User: The target is the bacterial UPF0758 protein Glov_0523: MSNNAIKDWPEDERPREKLLKRGAAALSDAELLALVLRTGDAAAGKSAIDLGRELLERFDGNLRELAQAELNELQQIKGLGLAKAASIKAAFTLGKRFQARRLETLERFTSPAQVFDFFHHELRDNRKELFLTLLLDGKNRITRKVQVSEGSLNQSIVHPREVFAPAVRESAAAVIFIHNHPSGDPAPSREDHEITRRLNEAGEILGIKVLDHIIIGDGAYFSFVESGLL

The starting design is an 80-residue minibinder: NRIPRRFLRFMLRVFRELGDEELLREAEELLERFDRSPDKSRNGRRRSSSRDRRDRERFLLDMLDLLDRFYDALWRLRRR

Structure prediction before any mutation:
């Protein structure tokens, strides 16, 4: 396009223009997929955004399932050939590698703010309460992140065995607990206080230090240590 | 190692009051295993071997299982 005029795209369906004017965060998942796909399929009468919507519908809007799809499974969508399927797979593979490299840069625990900054974006918007344990060695290096539970708001149960079994098996010197409040309010509930007390007692019995419990909300966090509750 | 022993004895008292003979027996067996622990031979100058590490791991996992059941029992008492 020597003149930058892509005239065959409807203006309200131009993901590239939306990206340039409003930034990547303004795009829907289907619009992002359309950018990866680049073009639609003229033989089927489908735009790139039509193909992106079909991808999402095929996997019930679940990006994790879409990311795990094999190349031949992706190609079952008419208009999505090997080249487009490879582009989709490459995009999700790069995203997976980015997340793995991000955890390595965290490396050592220095503060609750560091943990909040690292996890805030990915946990803040989750509709379910997730409970994570960071395992640390004797030099305060973060060696592993373990998801302990994913439950409904009223049925999330955190048991000492499920929390500490990975730490015992890997001989962790310390742990940090992280969970999110889907409400966006990081203030601990009575149940959060009780769970924290139970887990701290278990850690003392096992000889594994509980360094903090950090609750992530929308733009804010609560640290049990900073609040004097640990 | 005082904390694990003290907590095991507290669990024994609770299980006795509940009348749960199976849990009481399990807690007593864990206390006996703790008392036989290599920690009593600390002056032996032994470094942790792979077998010693696996034995300690198994004990700690069994302790965690008992802790889960203890907290469940305690929760039921608080509901009364």

What is the site like?

Advisor: It is mostly helical. Target residues P160, F164, A165, V168, A202, I205 and L206 provide nonpolar surface, accompanied by H159, the acidic E194, E201 and E204, and the basic R161, R169, R197 and R198. The starting binder has no reliable placement on the target. All structures and binding effects here are computed predictions, not experimental measurements.

User: What does L60A, in the binder's third helix, do?

Advisor: With the start unplaced, L60 has no contacts to assign. The change is predicted to be harmless, with no clear gain. A60 rests against target V168, but the start remains the running best.

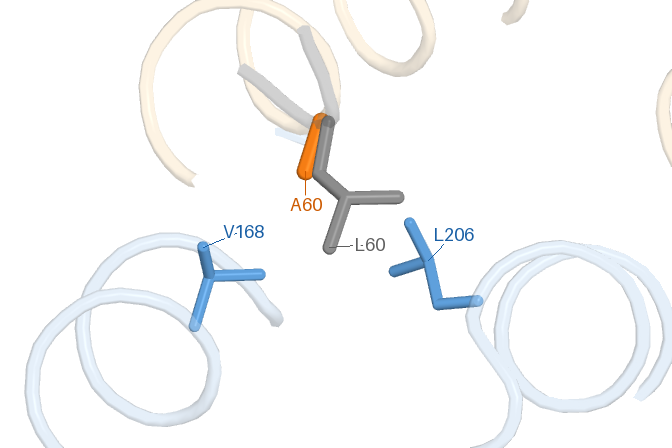
L60A is shown with the old side chain in gray, the new one in orange, and target V168 and L206 in blue. Only one of the repeated predictions is pictured each time, with dashes for its possible hydrogen bonds; some don't hold up in repeat predictions, and the text doesn't count them.

User: And E57L, on the same helix?

Advisor: E57 likewise has no defined partners. Predicted affinity is lower with leucine, and the binder is still unplaced, so no contacts explain the drop.

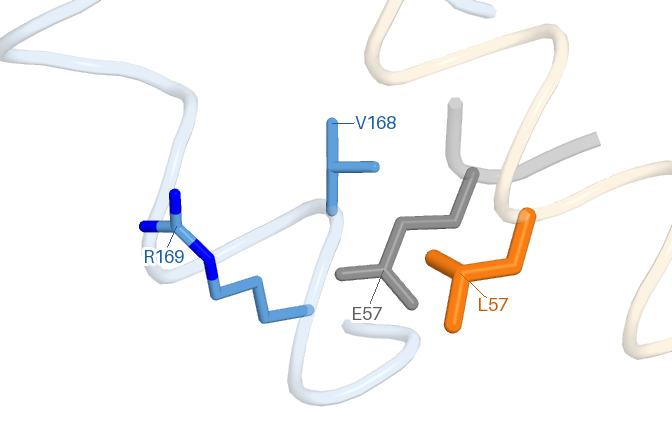
E57L appears beside target V168 and R169.

User: What about L60I?

Advisor: This swaps the unplaced L60 for its isomer and is predicted to be harmful. No dependable pose emerges. Isoleucine branches near the backbone and may suit the helix less well than leucine or alanine.

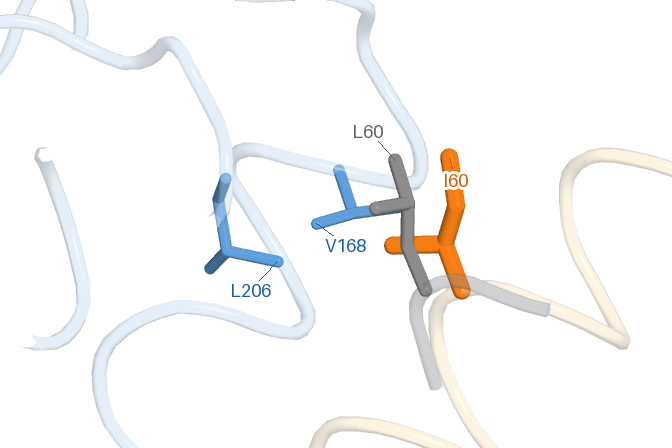
L60I is shown with target V168 and L206.

User: How does W75D fare, farther along that helix?

Advisor: W75 has no established contacts either. Predicted affinity is higher, and this design becomes the running best. The binder now takes a defined position, with D75 forming a salt bridge to target R198. That charge pairing plausibly helps locate the helix.

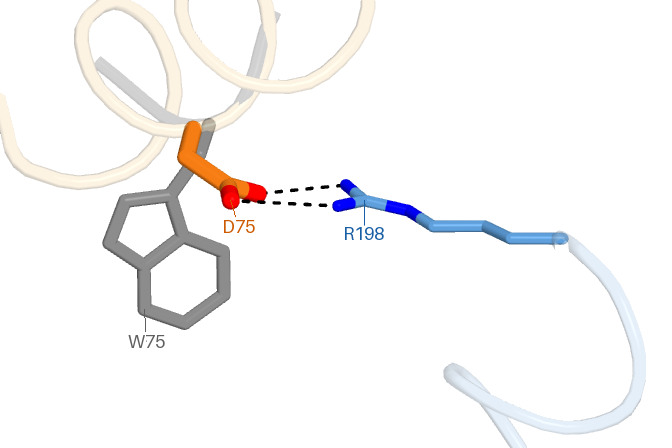
W75D appears beside target R198.

User: What happens with D68I and D75Q together?

Advisor: Binder D68 lies against target H159 and R161 and hydrogen-bonds to the R161 backbone, while D75 pairs with target R198. Predicted affinity is far lower, and the pose becomes uncertain. Isoleucine's side chain cannot hydrogen-bond and glutamine cannot form a salt bridge, so either change could be responsible.

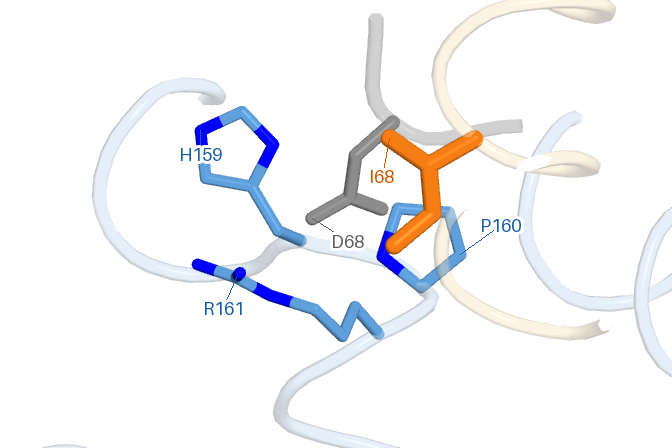
D68I is shown with target H159, P160 and R161.

User: What about F7I, in the first helix?

Advisor: F7 leans on target I205. The change is predicted to be harmful, although I7 still touches I205. The contacts leave this unexplained; perhaps the ring covers that surface better.

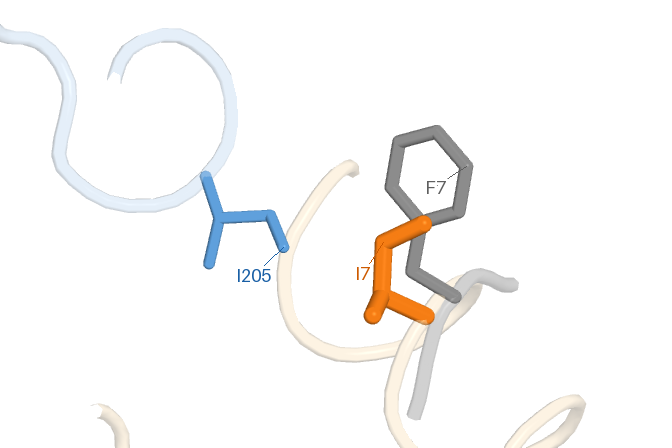
F7I appears beside target I205, with the old binder laid onto the new pose.

User: And D68E?

Advisor: D68 touches target H159 and R161, bonding to the latter's backbone. Predicted affinity is lower with glutamate, and the binder has no settled placement. Since the charge is retained, aspartate's shorter reach probably matters.

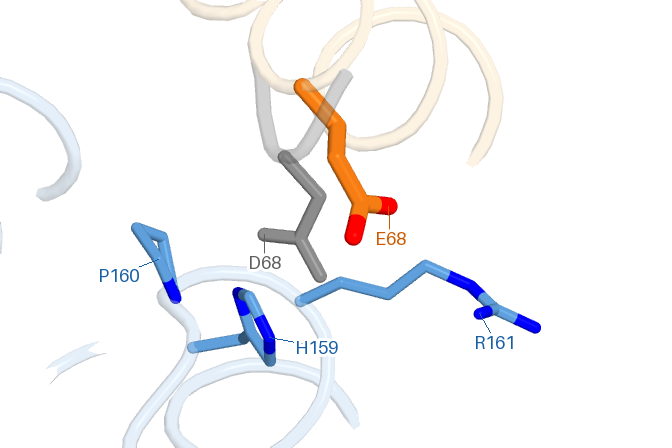
D68E is shown with target H159, P160 and R161.

User: What does L64I do?

Advisor: L64, in the third helix, nestles among target P160, R161, F164 and L206. Predicted affinity is about the same, and the running best keeps leucine. I64 trades P160 for V168 and retains the other partners, suggesting room for a differently shaped nonpolar residue of equal size.

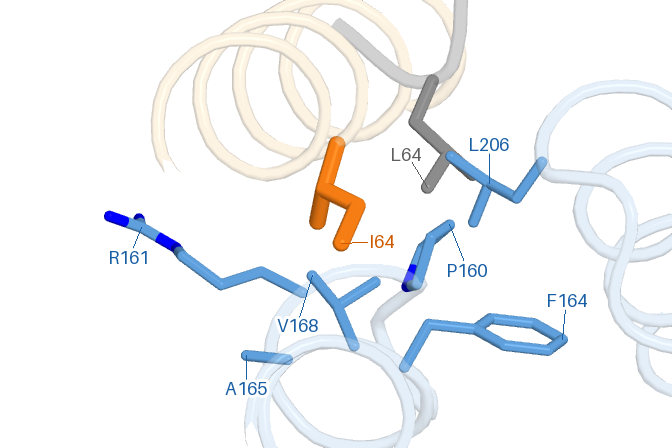
L64I appears among target P160, R161, F164, A165, V168 and L206.

User: How about L60I with L61F?

Advisor: In the running best, L60 contacts target V168 and L206, and L61 contacts target A165 and V168. The pair is predicted to be very harmful, leaving no reliable pose. Branching at 60 or added bulk at 61 may spoil the fit around V168, but their shares cannot be separated.

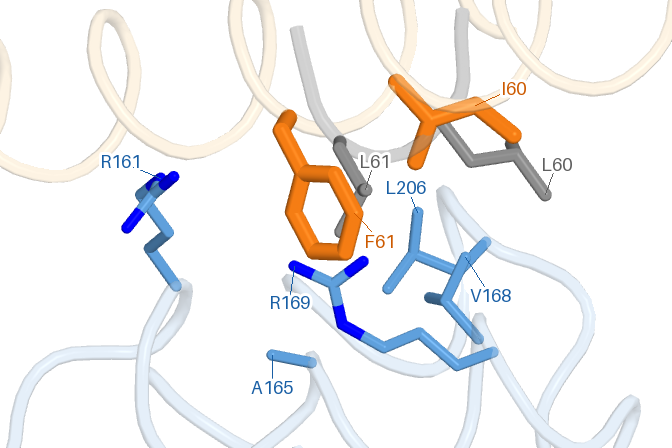
L60I and L61F are shown with target R161, A165, V168, R169 and L206.

User: And R56F with D68L?

Advisor: Binder R56, also in the third helix, only grazes target L206, while D68 meets H159 and bonds to the R161 backbone. Predicted affinity is much lower, and the placement is unresolved. Losing that hydrogen bond would fit the other changes at 68, though R56F may contribute.

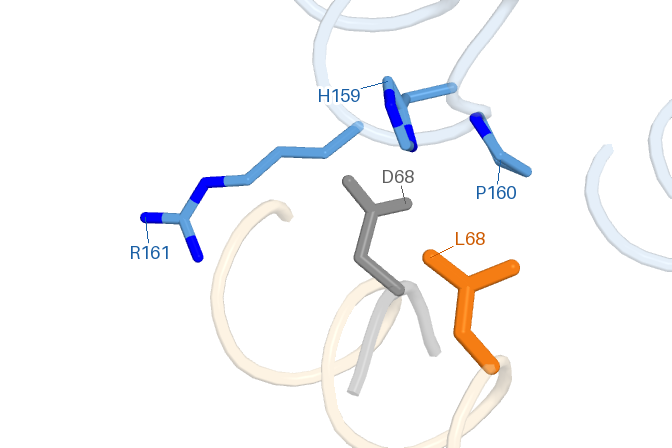
D68L appears with target H159, P160 and R161.

User: What comes of D65W plus Y71E?

Advisor: On the third helix, D65 forms a salt bridge with target R161, and Y71 lies against target P160 and R198 while hydrogen-bonding to E201. Together the changes are predicted to be harmful.

W65 finds no lasting partner, and E71 forms a salt bridge with R198. Binder L64 gains contact with target A165, and D68 switches its hydrogen bond from the R161 backbone to H159. Binder E57 and D75 lose their salt bridges to target R169 and R198, respectively. The new interactions apparently fail to repay the losses.

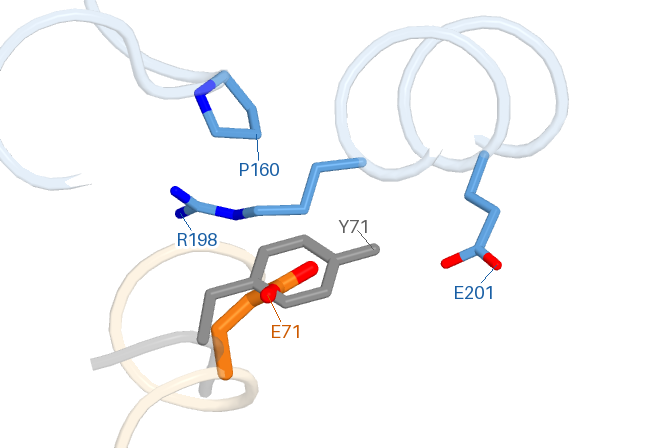
Y71E is shown with target P160, R198 and E201.

User: What about L64F?

Advisor: L64 sits among target P160, R161, F164 and L206. With phenylalanine, predicted affinity is far lower and no trustworthy pose remains. Given that isoleucine is tolerated, the ring is probably too large for this space.

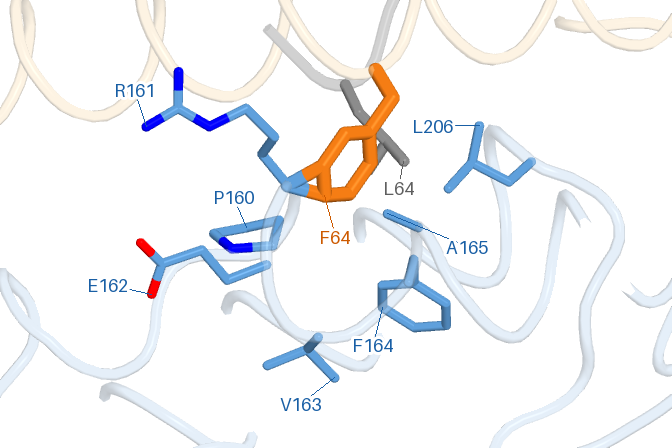
L64F appears with target P160 through A165 and L206.

User: How does R2D, in the first helix, turn out?

Advisor: R2 makes no persistent contact with the target. The change is predicted to be helpful and joins W75D in the running best. D2 has no regular partner either, so contacts do not explain the gain. Reducing this arginine-rich binder's positive charge may ease repulsion from the site's arginines, or aspartate may stabilize the start of the helix.

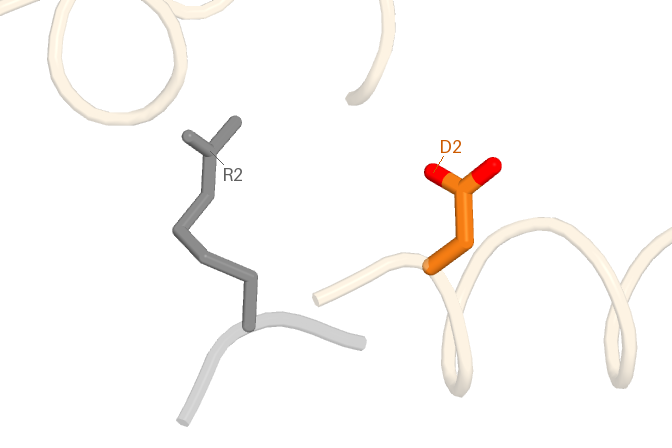
R2D is shown with the old binder laid onto the new pose and no target residue near enough to draw.

User: And E57W?

Advisor: Binder E57 rests against target R169 in a salt bridge, though it also lies near the target's like-charged E65. Predicted affinity is much lower. W57 touches V168 and R169, but its bulky ring seems a poor substitute for an acid beside that arginine.

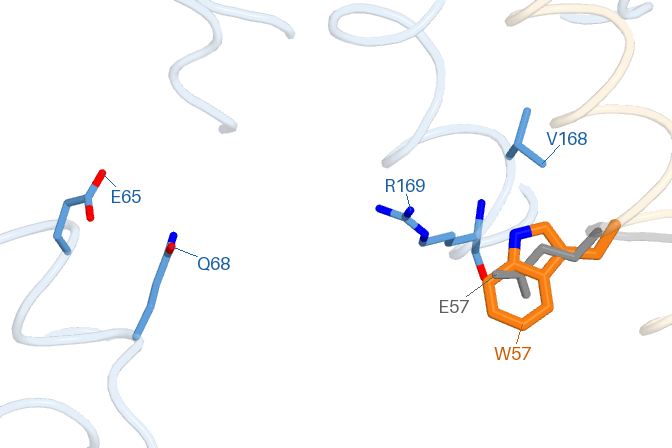
E57W appears with target E65, Q68, V168 and R169.

User: What do N1S and D65T do together?

Advisor: N1, in the binder's opening loop, has no stable target contact, while D65 lies against target R161 and pairs with its charge. Predicted affinity is higher, and both changes enter the running best. S1 remains unengaged and T65 just brushes R161. The salt bridge therefore looks dispensable, but the contacts do not reveal which change brings the gain.

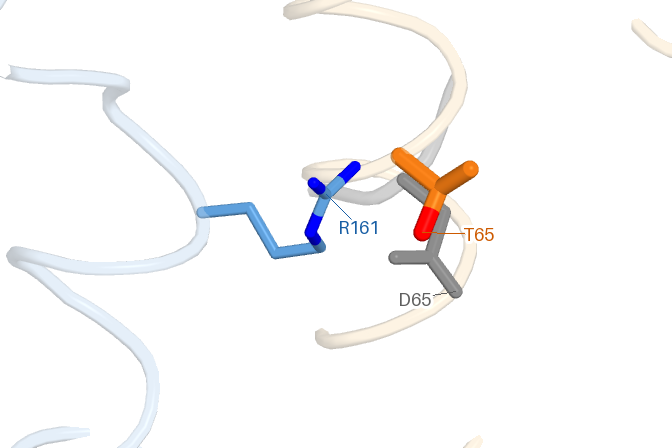
D65T is shown beside target R161.

User: What about L64I combined with Y71L?

Advisor: L64 contacts target P160, R161, F164 and L206; Y71 contacts target P160 and R198 and hydrogen-bonds to E201. The combination is predicted to be strongly harmful, and the binder loses its defined position. L64I alone is tolerated in an earlier design, so suspicion falls on Y71L, which removes both the ring and its hydroxyl.

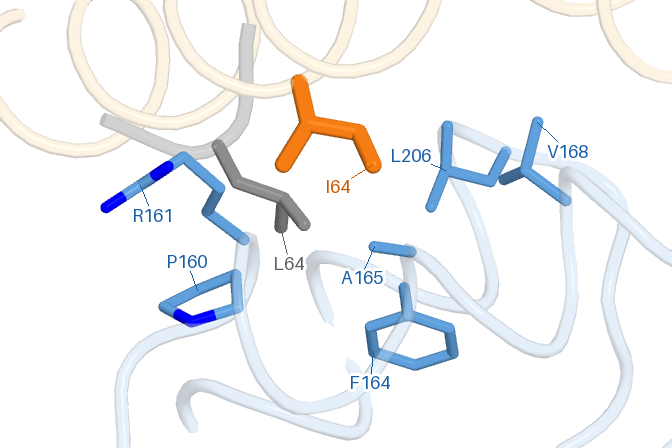
L64I appears among target P160, R161, F164, A165, V168 and L206.

User: And M11A with L60A?

Advisor: M11, in the first helix, has no consistent target partner, and L60 touches target V168 and L206. This pair is predicted to be helpful and is carried into the running best. A11 stays out of contact, A60 keeps V168, and binder I3 gains contact with target E204. Smaller side chains may let the helices settle differently. L60A alone is neutral in the starting design, but neither change is isolated in this one.

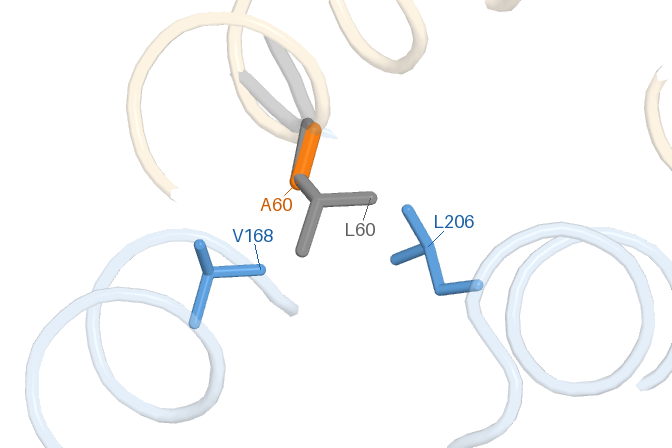
L60A is shown with target V168 and L206.

User: What happens with P4K and E57R?

Advisor: P4, in the first helix, lightly touches target I205. E57 now rests on target V168 and R169 without the earlier salt bridge. Predicted affinity is lower for the pair.

K4 hydrogen-bonds to the I205 backbone, and R57 keeps the old contacts while bonding to the R169 backbone, but binder L67 loses contact with target P160. That loss, or extra positive charge near a basic site, may outweigh the new bonds.

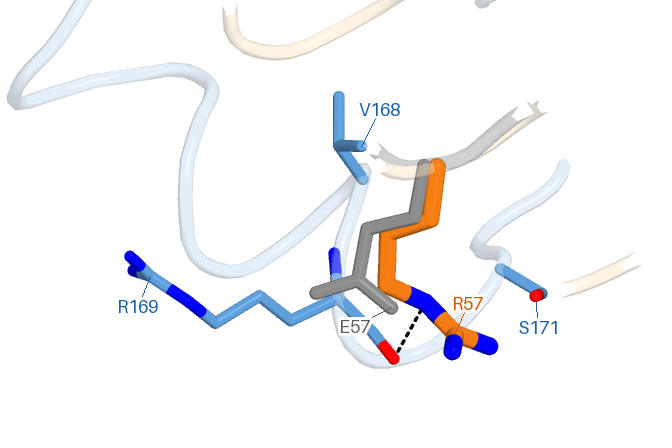
E57R appears with target V168, R169 and S171.

User: Which design is best overall?

Advisor: It carries N1S, R2D, M11A, L60A, D65T and W75D: SDIPRRFLRFALRVFRELGDEELLREAEELLERFDRSPDKSRNGRRRSSSRDRRDRERFALDMLTLLDRFYDALDRLRRR

Its predicted affinity is far higher than the start's, and its interface is modelled with confidence.

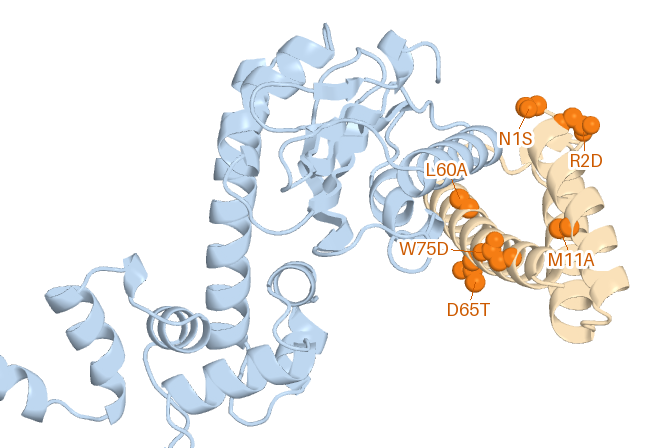
The whole final complex is shown with the target in pale blue, the binder in pale orange, and side chains that differ from the start as orange spheres.

User: What does this target want from a binder?

Advisor: The predictions favor a helix with a closely fitted nonpolar face. Binder L64 sits among target P160, R161, F164 and L206, where isoleucine also serves. A60 and L61 cover target V168, with L61 reaching A165, and L67 meets target P160, A202 and I205. From the first helix, I3 and F7 add cover over target I205, with phenylalanine preferred to isoleucine at 7.

Around that face, they favor specific polar groups: a short acid at 68 for the target's R161 backbone, tyrosine at 71 to lie on P160 and R198 and bond to E201 and the R198 backbone, and aspartate at 75 for R198. Glutamate is the preferred residue among those tried at 57, beside target R169. Threonine suffices at 65, hydrogen-bonding to target R161 in the final model.

The predictions argue against aromatic bulk at 57 or 64, isoleucine at 60, and replacing D68, even with glutamate. Designs that enlarge L61, replace Y71 or add positive charge at 4 and 57 also have lower predicted affinity, though that evidence comes from paired changes.